Interviewer: The target is the effector binding domain of a transcription activator from Hyphomicrobiales: MQPADPFGEEVTFTAKKVLIVKGKAAWDSAFEALTESIKSLNTLLAKQKIEPAGPVLIVYTSTDDAGFTFQTEMPVNQEPKNLPKDMSIGQSPEGKLLKFVHRGSYDNMDNTYEAITNYLDEKKLEAKDSFIEEYVTDPLKTEEDKLIINVFVPLR

The starting design is a 68-residue minibinder: MIEELKASIEFYISLLRSLKEEAEEAEERGDEERRNYLKRQIWKAARKIISLQVKLHRAEEEEEEEKQ

The two are predicted to dock like this:
């Protein structure tokens, strides 16, 4: 039995260099939109023989009635060149965050988010307005029910 | 049930709309703590919508398979 997964563990991120692509998803095809964004980054990096430097991050940005927008951020140690217009180089999130772990299917993330928000309310923690997902398992190669996704909430 | 899932999705989309309006009001009056809380509630609702959509899709596929 592994040690218990952290739930609300305080961690500190140092910003990493990331290759970024912006994405948009409809409510009924969220996972497909996320995996396509990851594939586009992988394709660019493979063509330039650049290895990812860590798990991919998803940063959620906005919602409307039809769906949501996000940024997919792939850590890199080398900057790829000749980026398409929808890609850029930037910095991953930094600072103090709370870490929560989700194990299992992507479509059960609502239970994880409910638990996170209940935790924040019970502890009366002053958190920022965003969620960051770190895909520990490669979602392109891992069965959905075996995914491990870290969810981070930046602190104020 | 498929109709119950559709109704739930419509409910959460409406809730998300209300939360966004309330968050905008909090931002206009400079209530940053309330704004941040509401934005997190928006993402919680978004996750519920995503989960319900997957459940709906699966239920619709199962119904079609039973008819064939």
């Amino acid at each position: 039995m592994q040690p218990a997964d952290p739930f609300g563990e305080e961690v500190t991120f140092t910003a990493k260099k990331v290759l970024i692509v912006k994405g948009k998803a409809a409510w009924d095809s969220a996972f497909e939109a996320l995996t396509e964004s990851i594939k586009s980054l992988n394709t660019l990096l493979a063509k330039q023989k650049i290895e990812p430097a860590g798990p991919v991050l998803i940063v959620y940005t906005s919602t409307d009635d039809a769906g949501f927008t996000f940024q997919t951020e792939m850590p890199v140690n080398q900057e790829p060149k000749n980026l398409p217009k929808d890609m850029s180089i930037g910095q991953s999130p930094e600072g103090k965050l709370l870490k929560f772990v989700h194990r299992g299917s992507y479509d059960n993330m609502d239970n994880t988010y409910e638990a996170i928000t209940n935790y924040l309310d019970e502890k009366k923690l002053e958190a920022k307005d965003s969620f960051i997902e770190e895909y520990v398992t490669d979602p392109l190669k891992t069965e959905e029910d075996k995914l491990i996704i870290n969810v981070f909430v930046p602190l104020r | 049930m498929i109709e119950e899932l559709k109704a739930s999705i419509e409910f959460y989309i409406s809730l998300l709309r209300s939360l966004k309006e309330e968050a905008e009001e909090a931002e206009e009056r400079g209530d940053e703590e309330r704004r941040n809380y509401l934005k997190r509630q928006i993402w919680k609702a978004a996750r519920k919508i995503i989960s319900l959509q997957v459940k709906l899709h699966r239920a619709e596929e199962e119904e079609e398979e039973e008819k064939q």

Where do they meet?

Designer: The binder's second helix lies across a site lined with aromatics, including the target's Trp27, Tyr60, Phe68, Tyr106 and Phe131. Binder Trp43, Arg47 and Ile50 sit among them, while the first helix reaches target Thr63 and Asp65. The site also has many acidic residues, such as Asp107, Asp110 and Glu133. All the structures and effects here are computed predictions, untested by experiment.

Interviewer: What does Tyr37 to Glu do, on the binder's second helix?

Designer: No real change is predicted. The tyrosine only grazes target Asp121. Glutamate puts a like charge near that residue, apparently tolerable at the edge of the site. The starting sequence remains the working design.

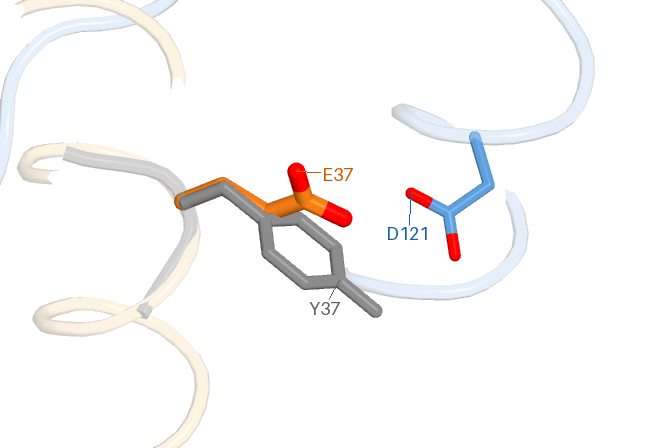
Tyr37 to Glu beside target Asp121, with the old side chain gray, the new one orange and the target's residues blue. Dashes in these pictures mark polar contacts in a single prediction; the description keeps to bonds found in a majority of the models.

Interviewer: And Ala46 to Leu with Ile50 to Gly, on the same helix?

Designer: That is a predicted loss, so neither is kept. Position 46 touches target Trp27 either way. Ile50 rests against target Trp27, Ala30 and Phe68, whereas glycine just brushes Trp27 and Asp28. The first helix also loses its contacts with Asp65. Glycine probably leaves a hydrophobic gap and loosens the helix, but the leucine could share the blame.

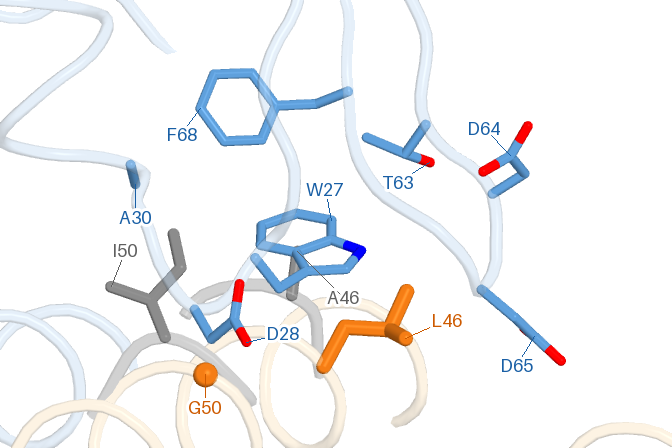
Ile50 to Gly and Ala46 to Leu, with target residues including Trp27, Asp28, Ala30 and Phe68.

Interviewer: What about Lys44 to Glu together with Ile49 to Met?

Designer: The pair brings a large predicted loss and is dropped. Lys44 lies against target Glu114 and Thr117, and glutamate there sets one negative charge beside another. Methionine keeps the contact Ile49 makes with target Trp27, but the binder as a whole settles in a different position. Repulsion is a plausible cause, though this mutant cannot separate the two mutations.

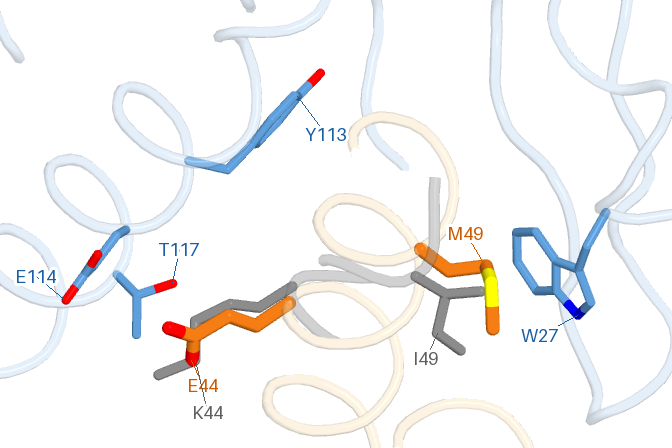
Lys44 to Glu and Ile49 to Met, with target Trp27, Tyr113, Glu114 and Thr117.

Interviewer: How does Tyr37 to Ser fare?

Designer: The prediction is essentially level, and tyrosine stays. Serine makes no lasting contact with the target. Together with the glutamate result, that suggests the ring's glancing touch on Asp121 contributes little.

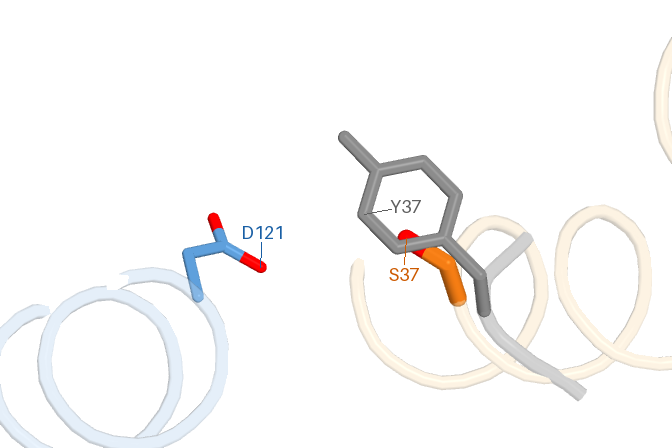
Tyr37 to Ser, with target Asp121.

Interviewer: And Arg40 to Lys, one helical turn along?

Designer: It is predicted to be neutral. Arg40 contacts target Leu120, Asp129 and Phe131 and hydrogen-bonds to the backbone of Ala127 and Lys128. Lysine retains only the Leu120 contact. The contacts don't explain why giving up so much costs so little. The working design keeps arginine.

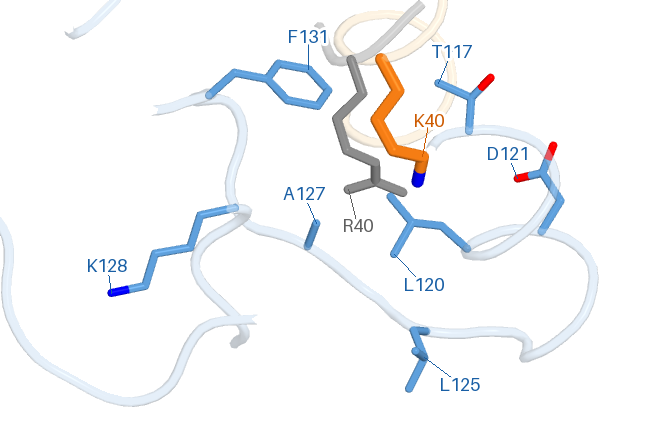
Arg40 to Lys, with target residues including Leu120, Ala127, Lys128 and Phe131.

Interviewer: What happens with Val54 to Arg, farther along that helix?

Designer: This one is a predicted gain. Valine touches target Asp107 but offers nothing to its charge. Arginine forms salt bridges with Asp107 and Glu144 and lies against the target's Tyr106. Its length and positive charge seem well matched to this acidic end of the site. Arg54 joins the working design.

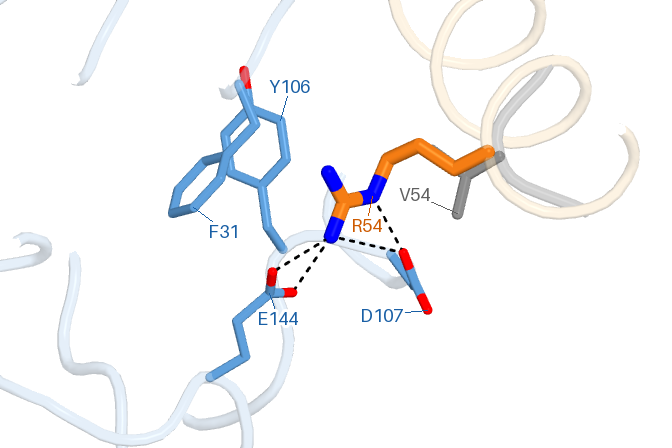
Val54 to Arg, with target Phe31, Tyr106, Asp107 and Glu144.

Interviewer: With that in place, what does Lys44 to Phe do?

Designer: A large loss is predicted, so lysine stays. In the working design, Lys44 makes a salt bridge with target Glu114 and touches Thr117. Phenylalanine leans on Tyr113 and Glu114 but cannot pair with the charge. Binder Asn36 also loses touch with target Lys128 and Asp129. Both replacements at 44 remove the positive charge, which suggests that it matters beside Glu114.

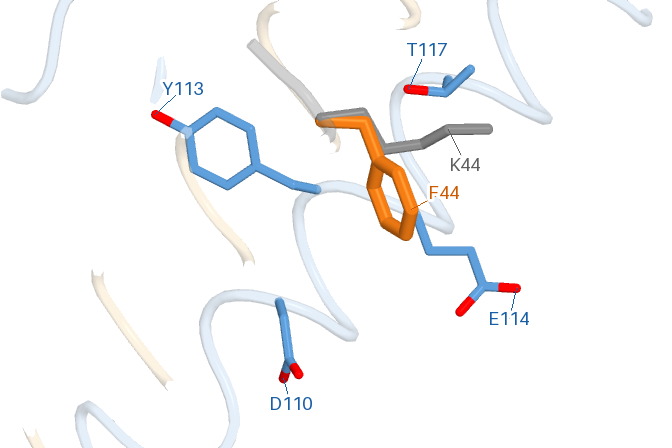
Lys44 to Phe, with target Asp110, Tyr113, Glu114 and Thr117.

Interviewer: And Asn36 to Gln, near the start of the second helix?

Designer: Neither gain nor loss is predicted, and it isn't adopted. Asparagine sits against target Lys128 and Asp129. The longer glutamine keeps Asp129, gives up Lys128 and hydrogen-bonds to Arg156, which looks like an even trade.

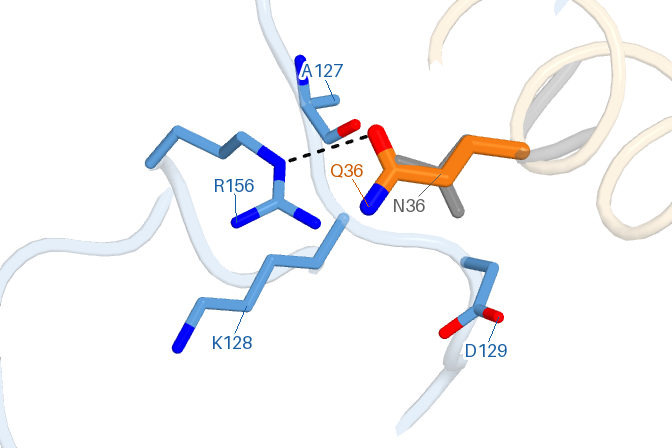
Asn36 to Gln, with target Ala127, Lys128, Asp129 and Arg156.

Interviewer: What about Ile49 to Val?

Designer: The mutant shows a predicted loss, so isoleucine remains. Both side chains touch target Trp27, but binder Arg47 loses its contacts with target Tyr106, and binder Ser51 its hydrogen bond to target Asp110. Valine is one carbon smaller, and perhaps the helix seats differently against the tryptophan, disturbing polar contacts nearby.

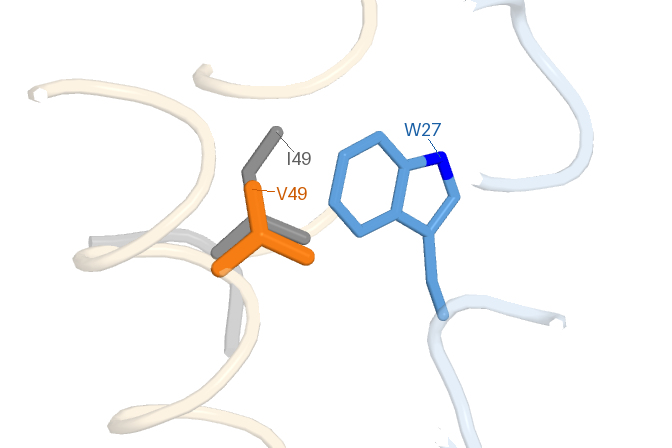
Ile49 to Val, with target Trp27.

Interviewer: How do Arg47 to Lys and Gln53 to Phe do together?

Designer: They give a predicted gain, and both enter the working design. Lysine preserves arginine's salt bridge with target Glu133 and its hydrogen bonds to Tyr60 and Tyr106, while nestling against Tyr60 instead of Tyr106. Phe53 meets target Trp27 and Asp28 as glutamine does, but offers the tryptophan an aromatic surface. Binder Ile50 now reaches Tyr106, Arg54 adds close contact with Asp107, and His57 hydrogen-bonds to the backbone of Asp28. A slimmer side chain at 47 may let the helix fit better, but either mutation could be responsible.

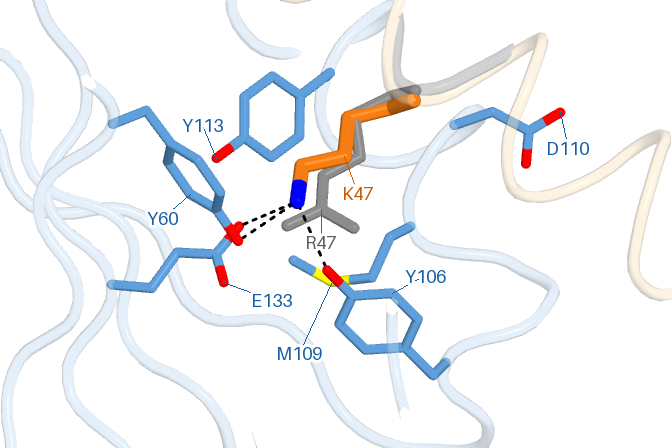
Arg47 to Lys, with target Tyr60, Tyr106, Met109, Asp110, Tyr113 and Glu133.

Interviewer: From there, what about Lys47 to Glu with Phe53 to Leu?

Designer: The predicted loss is large, and both are discarded. Glu47 touches target Tyr113 but loses the hydrogen bonds to Tyr60 and Tyr106, and it faces Glu133 with a like charge. Leucine still contacts target Trp27 and Asp28. The charge reversal is the likelier cause, although the leucine's share is unknown.

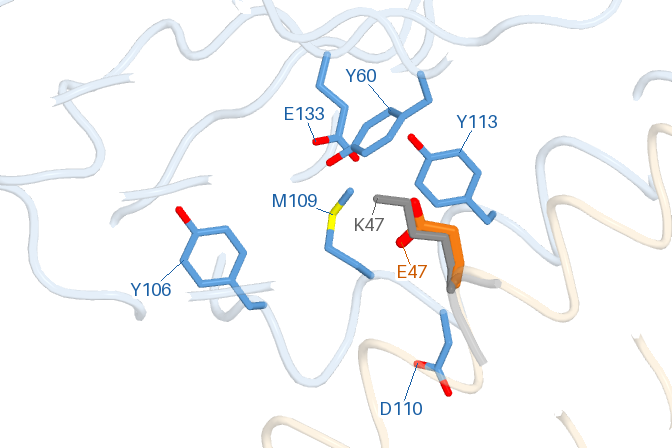
Lys47 to Glu, with target Tyr60, Tyr106, Asp110, Tyr113 and Glu133 among the residues drawn.

Interviewer: And Ile13 to Tyr on the first helix, with Glu32 to Gln on the second?

Designer: The predicted effect is negligible, so neither carries forward. Tyrosine contacts target Trp27, where isoleucine contacts Asp65. Binder Arg17 loses its salt bridge to Asp65, while binder Lys20 adds a hydrogen bond to target Thr63. Glu32 scarcely reaches target Arg156, and glutamine finds no stable partner. These small exchanges may simply balance.

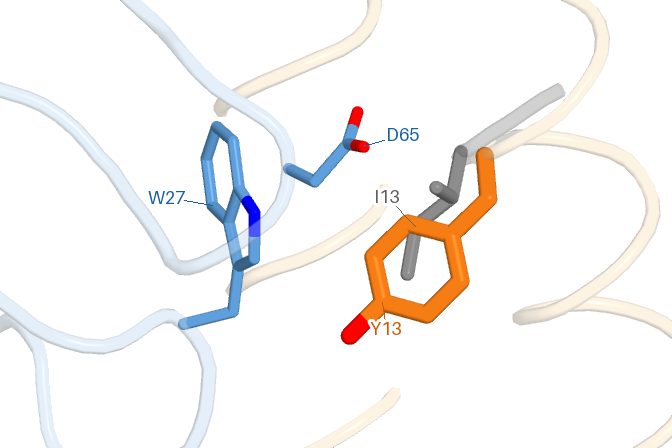
Ile13 to Tyr, with target Trp27 and Asp65.

Interviewer: What does Arg17 to Lys do?

Designer: Again the prediction hardly moves, and arginine stays. Lysine keeps the salt bridge with target Asp65 and also rests against that residue, as suits a swap that preserves charge. Binder Ile13 and Leu16 lose their contacts with Asp65 and Thr63, respectively, at no evident net cost.

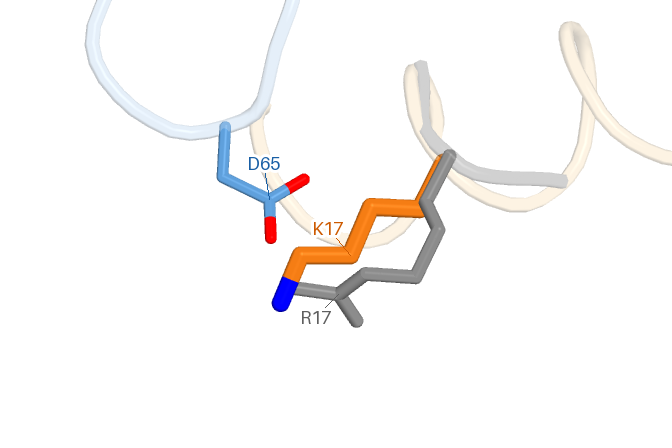
Arg17 to Lys, with target Asp65.

Interviewer: And Arg17 to Phe with Asn36 to Leu?

Designer: That is predicted to be a tie, leaving the working design as it is. Phenylalanine gives up the salt bridge and only skims target Asp65. Leucine keeps asparagine's contacts with target Lys128 and Asp129 and adds Arg156. The salt bridge may be dispensable, or the leucine may compensate for it.

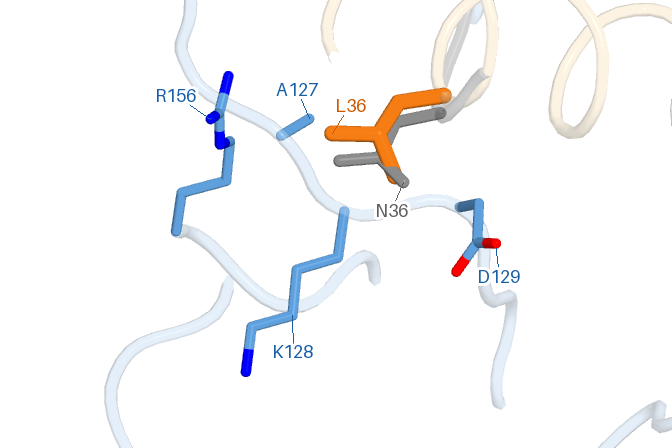
Asn36 to Leu, with target Ala127, Lys128, Asp129 and Arg156.

Interviewer: What about Leu16 to Met with Lys47 to Arg?

Designer: Together they produce a predicted loss and are set aside. Methionine touches target Trp27 and Thr63, just as leucine does. Arginine keeps the bonds to target Tyr60, Tyr106 and Glu133, but once more lies against Tyr106, and binder Ile50 loses that contact. Arg54 also loses some contact with target Asp107. This reverses changes seen when lysine comes in, hinting that lysine fits better, though methionine may contribute.

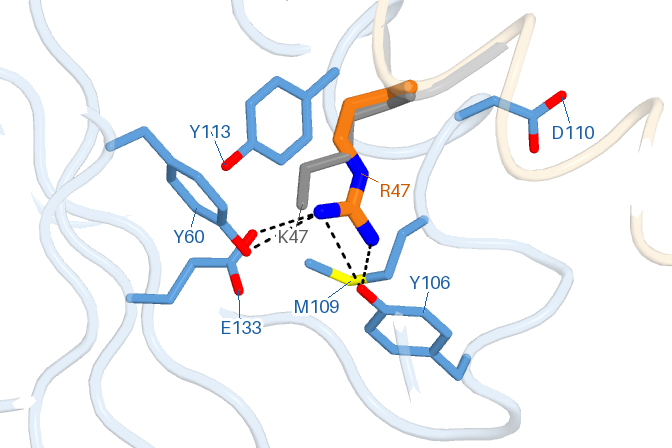
Lys47 to Arg, with target Tyr60, Tyr106, Met109, Asp110, Tyr113 and Glu133.

Interviewer: And Lys47 to Trp?

Designer: Here the prediction is a loss, so lysine is retained. Tryptophan contacts target Tyr106, Met109 and Tyr113 and hydrogen-bonds to Glu133, but forfeits the salt bridge and the hydrogen bonds to Tyr60 and Tyr106. As with arginine, binder Ile50 no longer reaches Tyr106. Despite its aromatic lining, this pocket seems to prefer a slender, positive side chain.

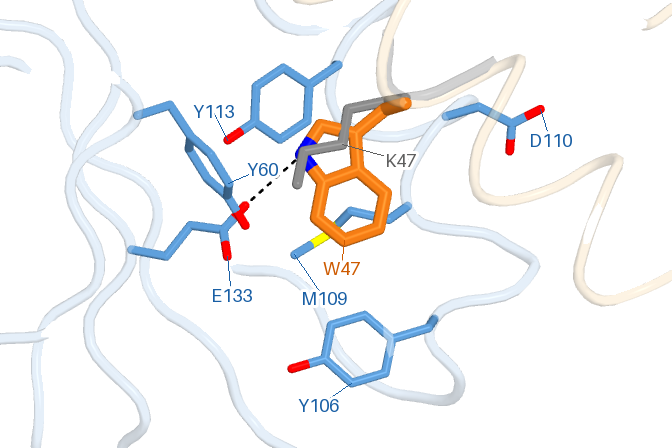
Lys47 to Trp, with target Tyr60, Tyr106, Met109, Asp110, Tyr113 and Glu133.

Interviewer: Which design comes out best overall?

Designer: The one carrying Val54 to Arg, Arg47 to Lys and Gln53 to Phe. It is a large predicted gain over the start, with a confidently modelled interface. Its sequence is: MIEELKASIEFYISLLRSLKEEAEEAEERGDEERRNYLKRQIWKAAKKIISLFRKLHRAEEEEEEEKQ

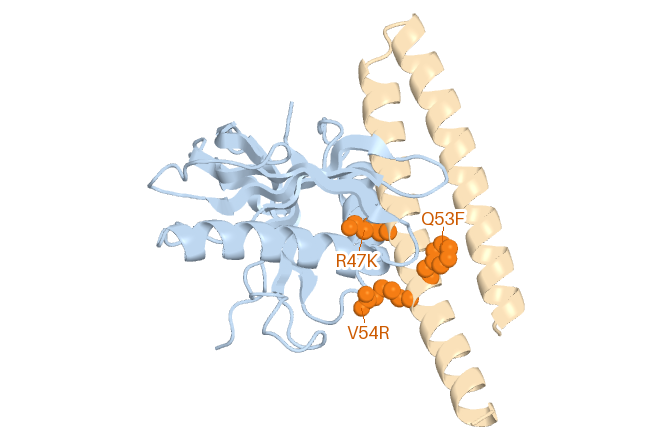
The whole final complex, with the target pale blue, the binder pale orange and the side chains that differ from the start as orange spheres.

Interviewer: So what does this target want from a binder?

Designer: The predictions favor a helix that combines hydrophobic contact with well-placed positive charges. On the binder, that means lysine at 44 beside target Glu114, lysine at 47 reaching Glu133, Tyr60 and Tyr106, and arginine at 54 bridging Asp107 and Glu144. Binder Ile49, Ile50 and Phe53 cover target Trp27, although the phenylalanine's separate benefit is unproven. Binder Trp43 contacts the strands around target Tyr60, Phe68 and Phe131, but no mutant tests it.

Binder positions 13, 17, 32, 36, 37 and 40 appear tolerant of the substitutions tried. The predictions argue against aromatics in place of the lysines at 44 and 47, and against shrinking Ile49. On the evidence of paired mutations, they also disfavor glycine at 50 and, more strongly, a negative charge at 44 or 47.